# A nanobody against a Myb/SANT-like domain-containing protein

The surface covered by this nanobody combined helices bearing small polar and hydrophobic side chains, an adjoining hydrophobic loop, and a separate loop rich in glycine and aspartate. It belonged to a Myb/SANT-like domain-containing protein from Rosoideae incertae sedis, of which the sequence may be one domain.

Target: MLLSLTFSLFVLVIMEARKRIDKKQKGLTQGDDGGKYLQWNLEMDRSLADILRSEIKSGRKSDGGWKTTAFTSAALKMSAKYNIIVLKDNVKNHLKGWKKTYTAVADI

Starting nanobody: QVQLQESGGGLVQPGGSLRLSCAASGRISSDSLDSWFRQAPGKEREFVATASRSEPVAFYADSVQGRFTVSRDNAKNTVYLQMNSLKPEDTAVYYCAILMPGRRGGNGAYWGQGTQVTVSS

Predicted complex (target, then binder):
Amino acid sequence: MLLSLTFSLFVLVIMEARKRIDKKQKGLTQGDDGGKYLQWNLEMDRSLADILRSEIKSGRKSDGGWKTTAFTSAALKMSAKYNIIVLKDNVKNHLKGWKKTYTAVADI
Amino acid sequence: QVQLQESGGGLVQPGGSLRLSCAASGRISSDSLDSWFRQAPGKEREFVATASRSEPVAFYADSVQGRFTVSRDNAKNTVYLQMNSLKPEDTAVYYCAILMPGRRGGNGAYWGQGTQVTVSS
């Protein structure tokens, strides 16, 4: 309960910051080589946040942090939802980026 | 490169069972996902099931939850889809796929050619 509410506030800060970054960086994420790079957008961020909130309720996050099975579960669900390839490390690394963004915004 | 060969499809009555096999050749990352998709005539390909290669985590489409199970035999480098309590709506071409990190830093998939499953009286 408390972890889920704290996570929800964290996500709100991330979503607002992402809107500003996306506007400023439009056009930089598309590669010329035709590679299948995973590109996160606001809808995907919302979906991932909802999935991770559910993982908290399932006990896959504790005071010691996220269990690796939470990242794997999120990857499987994101892949199925968007018919794209999302792997465990994509989720883990994206969440690290959220933490960096949150820290930068919170210091303002 | 990874090559996939599916087998085990066929005609079965409603309520019956089939086990599909997906034999893989080549090196597969431990970070990969063993996945199954299906496509009925005139419909888009849809997700069926996926399982982690390294962790006991799997995810199934709502329509097959509790009836289908993904498993793997590492010695044979083979992934299975056990399909129980089959229904006419399960009729489709079934594809196995291995989803893994690409060599250029993106993600990629390797696909089998498909095997037909027909559930009909």

Numbering runs sequentially along each chain and follows no antibody scheme. All structures and outcomes here were computed, and no affinity was measured. Each mutant was made from the current lead, the best design up to that point, and compared with it. Edits always refer to the binder.

## G108K

Gly108, in CDR3, only grazed the target's Ile85. Lysine there was predicted to be beneficial, and this mutant became the current lead. Lys108 hydrogen-bonded to the backbone of the target's Asp33, suggesting that its long side chain gave CDR3 another hold on the acidic loop.

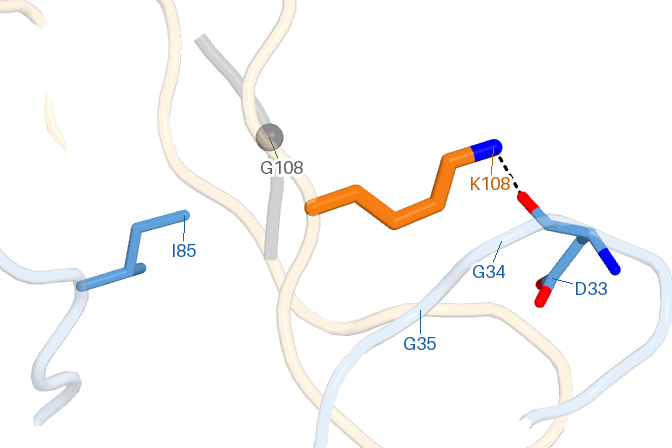
G108K is shown near target Asp33, Gly34, Gly35 and Ile85, with the old side chain gray, the new one orange and target residues blue. Throughout, dashed lines are the polar contacts of just the one model drawn; only those that persist from model to model count as bonds in the text.

## R103Y, N107S and K108V

In CDR3, Arg103 and Lys108 both hydrogen-bonded to the target's Asp33. Asn107 bonded to target Lys36, Ile85 and Asn90 and lay against Leu87. Replacing all three brought a large predicted loss, and the edits were dropped. No reliable pose emerged, perhaps because so much polar anchoring was disturbed at once.

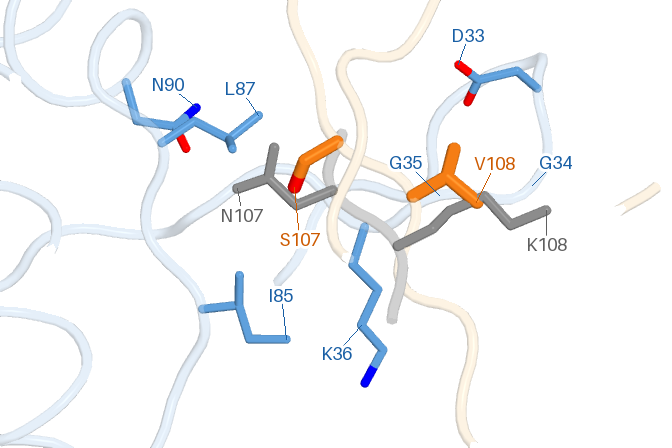
N107S and K108V are shown with target Asp33 to Lys36, Ile85, Leu87 and Asn90.

## T50V and R104K

Thr50, in CDR2, rested on the target's Leu76, while Arg104 formed a salt bridge with target Asp32 and backbone hydrogen bonds with Asp33 and Tyr37. The pair was predicted to be neutral and was not kept. Val50, similar in shape to threonine, still met Leu76. Lys104 lacked the salt bridge and the Tyr37 bond, hinting that neither was essential.

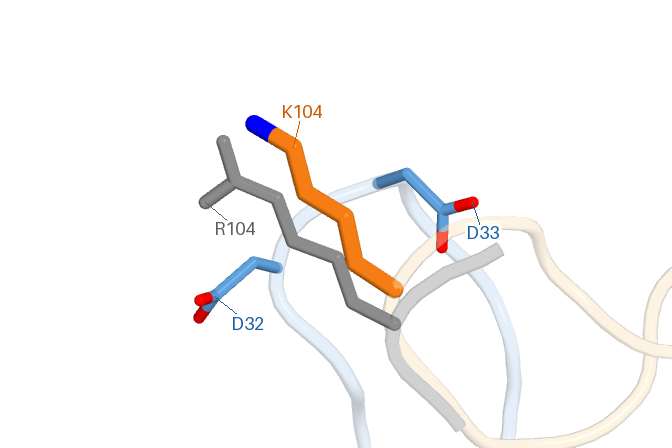
R104K is shown beside target Asp32 and Asp33.

## V57L

Val57, in CDR2, sat against the target's helical Thr69, Thr72 and Ser73. With leucine, predicted affinity decreased, so valine stayed. Leu57 touched the same residues and the binder's Arg45 gained a backbone hydrogen bond to target Asn83, so the contacts did not explain the loss.

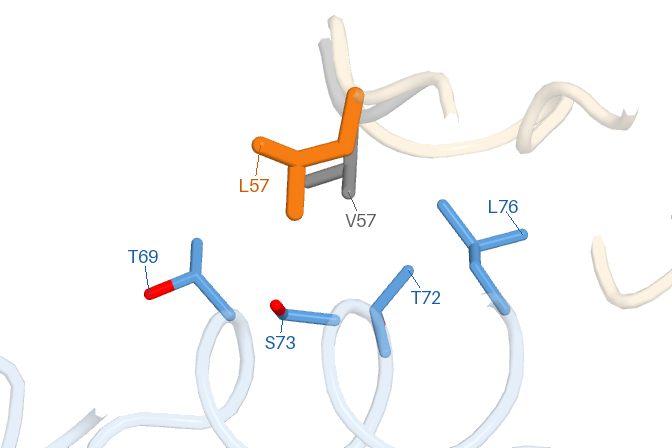
V57L is shown against target Thr69, Thr72, Ser73 and Leu76.

## P101L and R104D

CDR3's Pro101 lay on the target's Leu87, and Arg104 paired with target Asp32. The double mutant was far less likely to bind, by the model, and was discarded. It had no dependable pose. Aspartate may have been repelled by the acidic loop, or losing proline may have loosened CDR3.

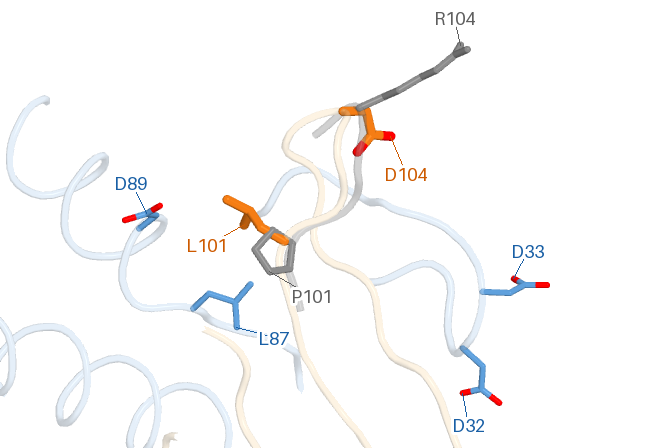
R104D and P101L are shown with target Asp32, Asp33, Leu87 and Asp89.

## D31E and G105I

Asp31, in CDR1, formed a salt bridge with the target's Lys88, close to the like-charged Asp89. CDR3's Gly105 brushed target Gly35 and Tyr37. These edits were predicted to be strongly deleterious, leaving the current lead unchanged. The model could not place the mutant confidently. Isoleucine might have crowded a tight turn, although the longer Glu31 could also have contributed.

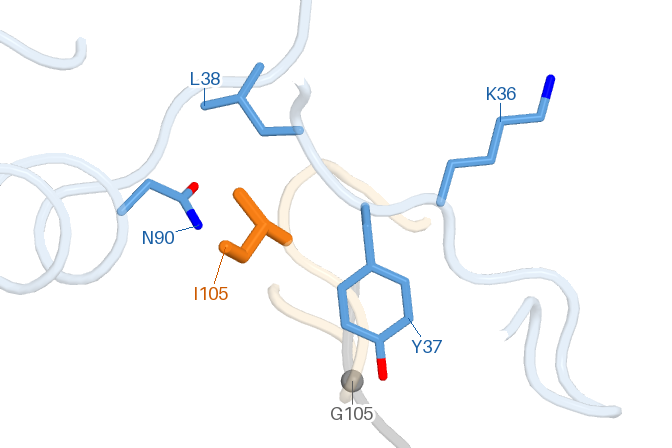
G105I is shown near target Lys36, Tyr37, Leu38 and Asn90, with the mutant laid onto the earlier design's pose.

## G102A and R104Y

Gly102 made slight contact with the target's Asp33, while Arg104 still held its salt bridge to target Asp32. This mutant was a better predicted binder and became the current lead. Ala102 skimmed target Asp33 and Gly35, and Tyr104 only brushed Gly31, Asp33 and Tyr37. Such light contacts did not explain the gain, though a better-shaped CDR3 might have.

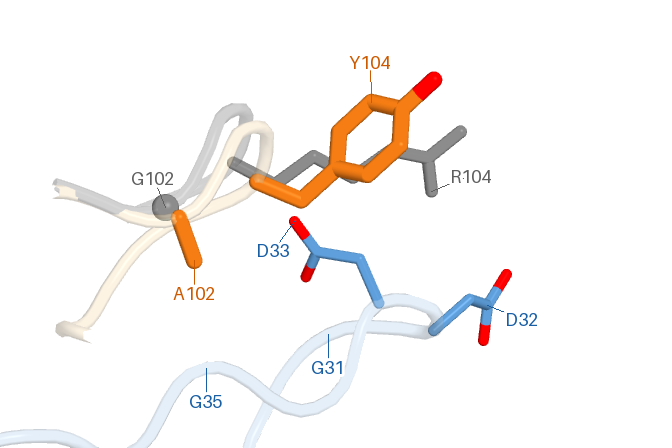
R104Y and G102A are shown with target Gly31, Asp32, Asp33 and Gly35.

## V57L and Y104R

Val57 rested on the target's Thr69, Thr72 and Ser73, and Tyr104 lightly met its acidic loop. Predicted affinity decreased sharply with these edits, and neither was kept. Leu57 retained the helix contacts, while Arg104 made a backbone hydrogen bond to target Tyr37 without recovering its salt bridge. The binder's Glu55 lost its bonds to target Lys88 and the Thr69 backbone, suggesting a disturbed CDR2.

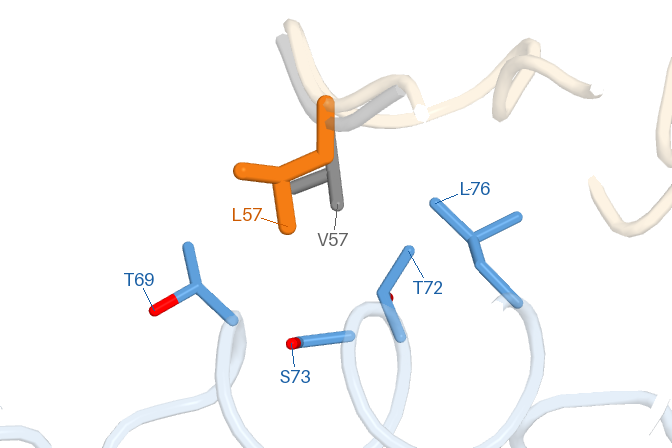
V57L is shown beside target Thr69, Thr72, Ser73 and Leu76.

## M100D and N107T

CDR3's Met100 grazed the target's Ile85 and Leu87, while Asn107 linked target Lys36 with Ile85 and Asn90. The result was a large predicted loss, and the mutant was set aside without a credible pose. Threonine may have been too short to replace the asparagine amide, and aspartate may have suited the hydrophobic patch poorly.

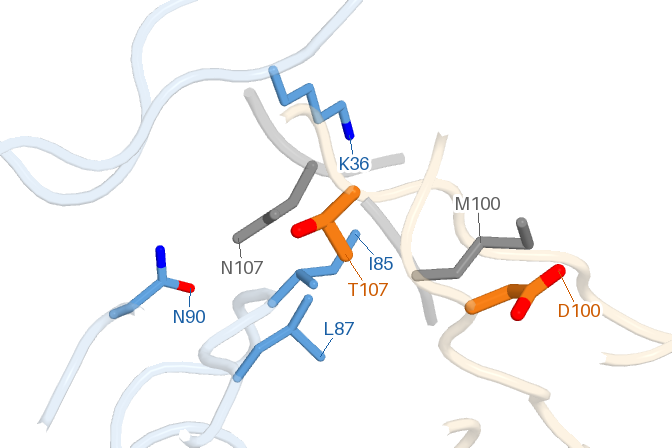
N107T and M100D are shown with target Lys36, Ile85, Leu87 and Asn90.

## L33N, L99K and G106T

CDR1's Leu33 touched the target's Leu76 and Leu87. In CDR3, Leu99 lay against target Ile85, and Gly106 skimmed Gly35, Lys36 and Tyr37. Together the edits gave a predicted gain, and all were carried forward.

Asn33 kept the Leu76 contact, and Thr106 sat more fully against the target's loop. Lys99 still met Ile85 and added a hydrogen bond to the target's Ile84 backbone. Lysine plausibly suited this spot by combining a hydrocarbon stem with a polar tip, but no edit could be credited alone.

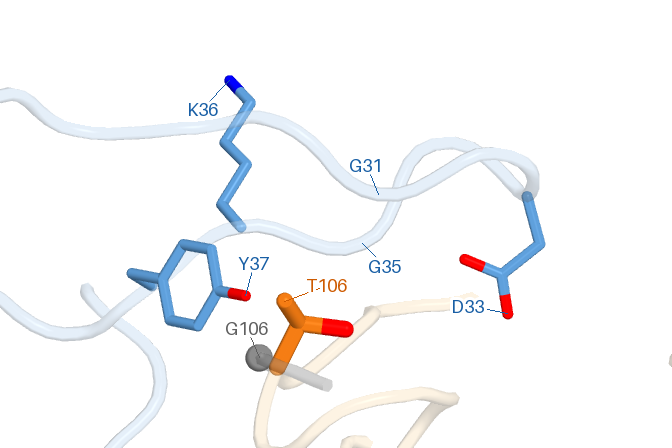
G106T is shown with target Gly31, Asp33, Gly35, Lys36 and Tyr37.

## V57L and A109Q

Val57 now touched the target's Leu76 as well as Thr69, Thr72 and Ser73, and CDR3's Ala109 met target Ile85. The pair was predicted to be neutral and was not adopted. Leu57 touched only Thr72, and Gln109 stayed on Ile85. The binder's Asn33 gained a hydrogen bond to the target's Val86 backbone, while Glu55 and Lys99 lost theirs to target Thr68 and Ile84, so the changes may have cancelled.

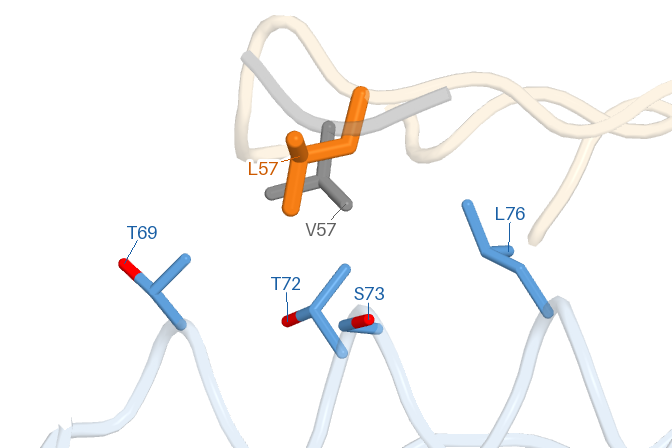
V57L is shown near target Thr69, Thr72, Ser73 and Leu76.

## E55Y and V57T

Glu55, in CDR2, hydrogen-bonded to the target's Thr68, Thr69 and Thr72, with Val57 alongside on the same helix. This mutant was a much poorer predicted binder and was dropped. Its pose was uncertain. Bulky tyrosine probably could not reproduce the carboxylate's bonds, though making position 57 polar may also have mattered.

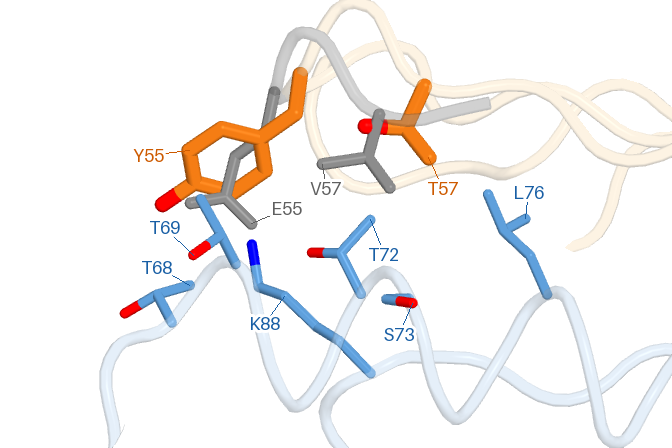
E55Y and V57T are shown with target Thr68, Thr69, Thr72, Ser73, Leu76 and Lys88.

## T50G and N107V

Thr50 lay against the target's Leu76, and Asn107 bonded to target Lys36, Ile85 and Asn90. The edits were predicted to be strongly deleterious and were not retained. Gly50 scarcely reached Leu76. Val107 kept the main-chain bond to Lys36 and the contact with target Leu87, but lost the Ile85 and Asn90 bonds. Every replacement of Asn107 accompanied a large predicted loss, suggesting that its amide mattered, though it was never changed alone.

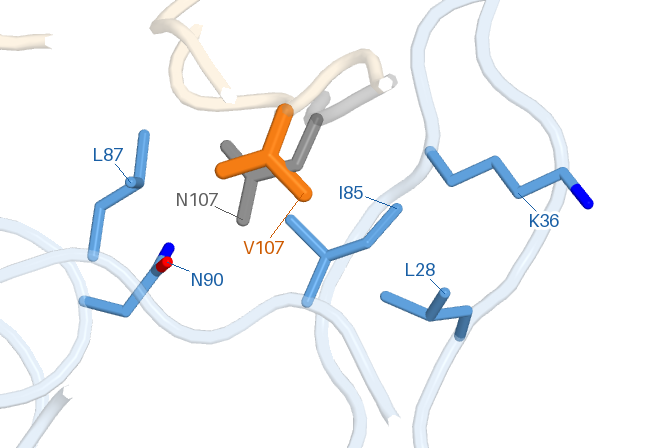
N107V is shown with target Leu28, Lys36, Ile85, Leu87 and Asn90.

## A109Q

Ala109 rested on the target's Ile85. Glutamine alone made the nanobody less likely to bind, by the model, so alanine stayed. Gln109 still touched Ile85 and some contacts formed elsewhere, but the binder's Glu55 lost its bond to target Thr68, and Val57 left target Thr69 and Ser73. The larger residue may have tilted CDR2 away from the helix. Since adding V57L had made this edit neutral, leucine apparently compensated.

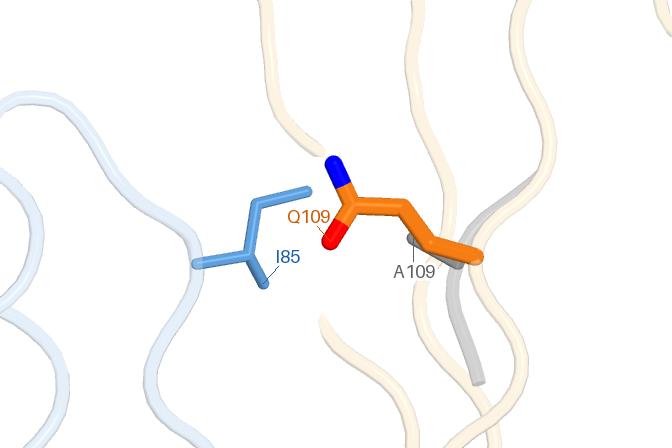
A109Q is shown beside target Ile85, with the old binder laid onto the new pose.

## V57L and M100Q

Val57 spanned the target's Thr69, Thr72, Ser73 and Leu76, while Met100 just reached target Leu87. Predicted affinity increased, making this mutant the current lead. Leu57 touched only Thr72, and Gln100 remained marginal.

Elsewhere, the binder's Asp31 regained its salt bridge to target Lys88, and Asn33 left target Leu76 for Leu87 and the Val86 backbone. A shifted pose may explain the gain, although a similar Asn33 shift had occurred in a neutral mutant. The value of Leu57 seemed to depend on the rest of the sequence.

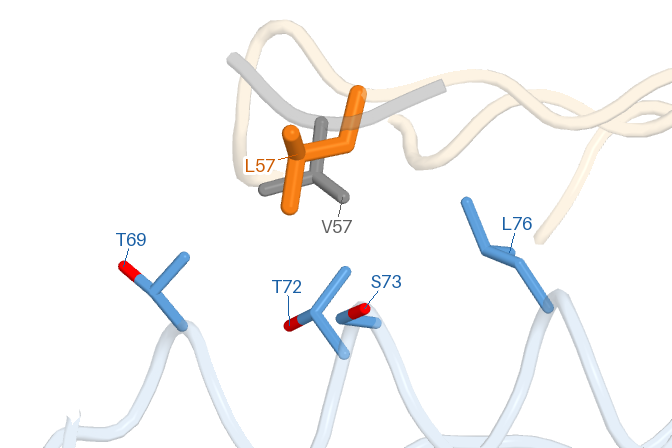
V57L is shown with target Thr69, Thr72, Ser73 and Leu76.

## K99I and R103H

Lys99 hydrogen-bonded to the backbone of the target's Ile85 and lay against Ile85 and Leu87. Arg103 rested on target Asp33 and made a backbone hydrogen bond with it. A large predicted loss followed, and both edits were discarded. Ile99 kept only the hydrophobic contacts, His103 hardly met Asp33, and the binder's Ser35, Phe37 and Phe47 lost contacts too. Removing both long, positive side chains may have loosened the whole interface.

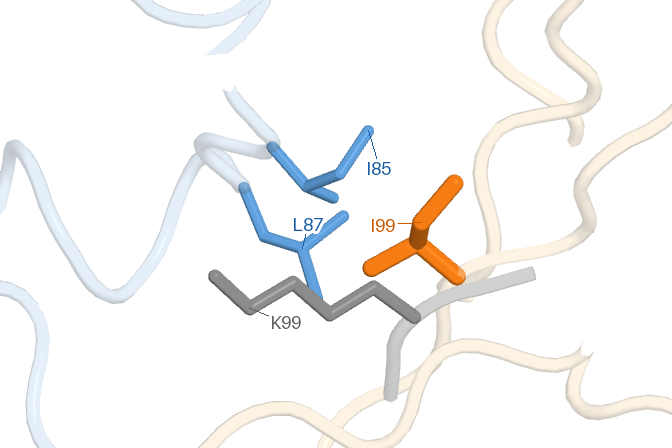
K99I is shown against target Ile85 and Leu87.

## S32D, S35E and Y104R

In CDR1, Ser32 brushed the target's Leu87 and Ser35 touched its Ile85. Tyr104 made a backbone hydrogen bond with target Tyr37. This mutant was a far poorer predicted binder and was not kept. No trustworthy pose was found. Burying carboxylates against hydrophobic residues was a plausible cause, although restoring Arg104 had also featured in an earlier large predicted loss.

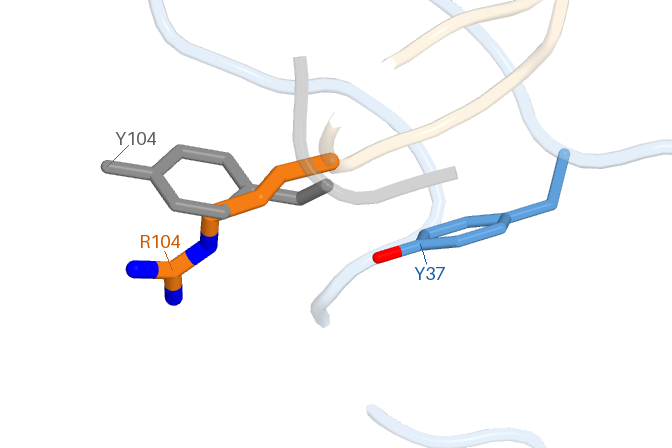
Y104R is shown beside target Tyr37, with the mutant laid onto the earlier design's pose.

## E55V

Glu55 lay against the target's Thr68, Thr69 and Thr72 and hydrogen-bonded to Thr69, including its backbone. Valine was predicted to be deleterious, so glutamate remained. Val55 still touched Thr69 and Thr72 but made no hydrogen bonds. This isolated edit suggested that the threonine cluster favored a polar partner with enough reach.

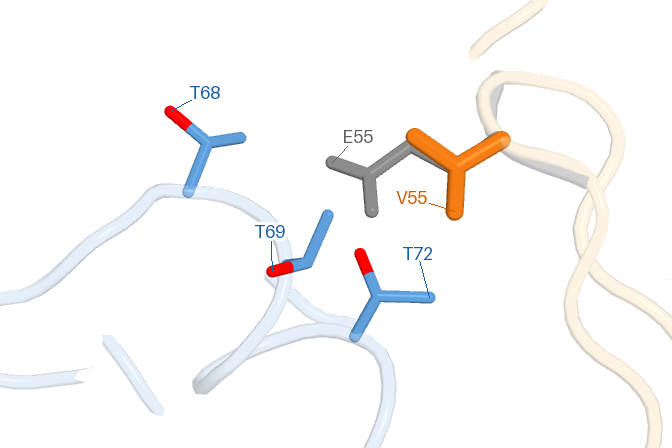
E55V is shown with target Thr68, Thr69 and Thr72.

## T106G

Thr106 sat against the target's Gly35, Lys36 and Tyr37. Returning to glycine left predicted affinity about unchanged, and the current lead stood. Gly106 only grazed Lys36 and Tyr37, and the binder's Asp31 lost its salt bridge to target Lys88. Neither that bridge nor the threonine side chain appeared essential here.

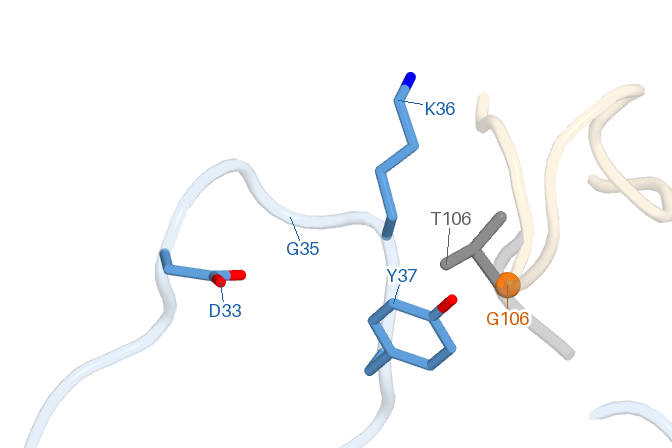
T106G is shown with target Asp33, Gly35, Lys36 and Tyr37.

## The best design

The best design carried L33N, V57L, L99K, M100Q, G102A, R104Y, G106T and G108K. It was a far better predicted binder than the starting nanobody, with a confidently modelled interface.

Final nanobody: QVQLQESGGGLVQPGGSLRLSCAASGRISSDSNDSWFRQAPGKEREFVATASRSEPLAFYADSVQGRFTVSRDNAKNTVYLQMNSLKPEDTAVYYCAIKQPARYGTNKAYWGQGTQVTVSS

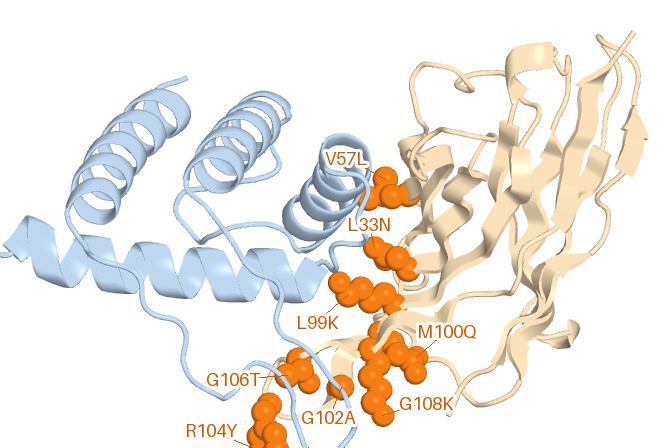
The whole final complex is shown with the target pale blue, the binder pale orange and side chains that differ from the start as orange spheres.

## What the target wants from a binder

The predictions favored hydrogen bonds around a hydrophobic center. The clearest evidence, from single edits, supported the binder's Lys108 reaching the target's Asp33 backbone and Glu55 meeting the threonines around target Thr69. Combined edits supported Asn107 between target Lys36 and Asn90, Arg103 at the acidic loop, and Lys99 at the Ile85 backbone. The binder's Phe37, Phe47 and Phe59 covered the target from Leu76 to Ile85, though they were never varied.

Position 57 suited valine or leucine depending on context, position 106 accepted threonine or glycine, and position 109 favored alanine over glutamine. Tyr104 with Ala102 was preferred despite the loss of a salt bridge. The predictions argued against stripping the polar anchors and, less certainly, against bulk at position 105 or new acidic residues facing the target's Asp32, Ile85 or Leu87.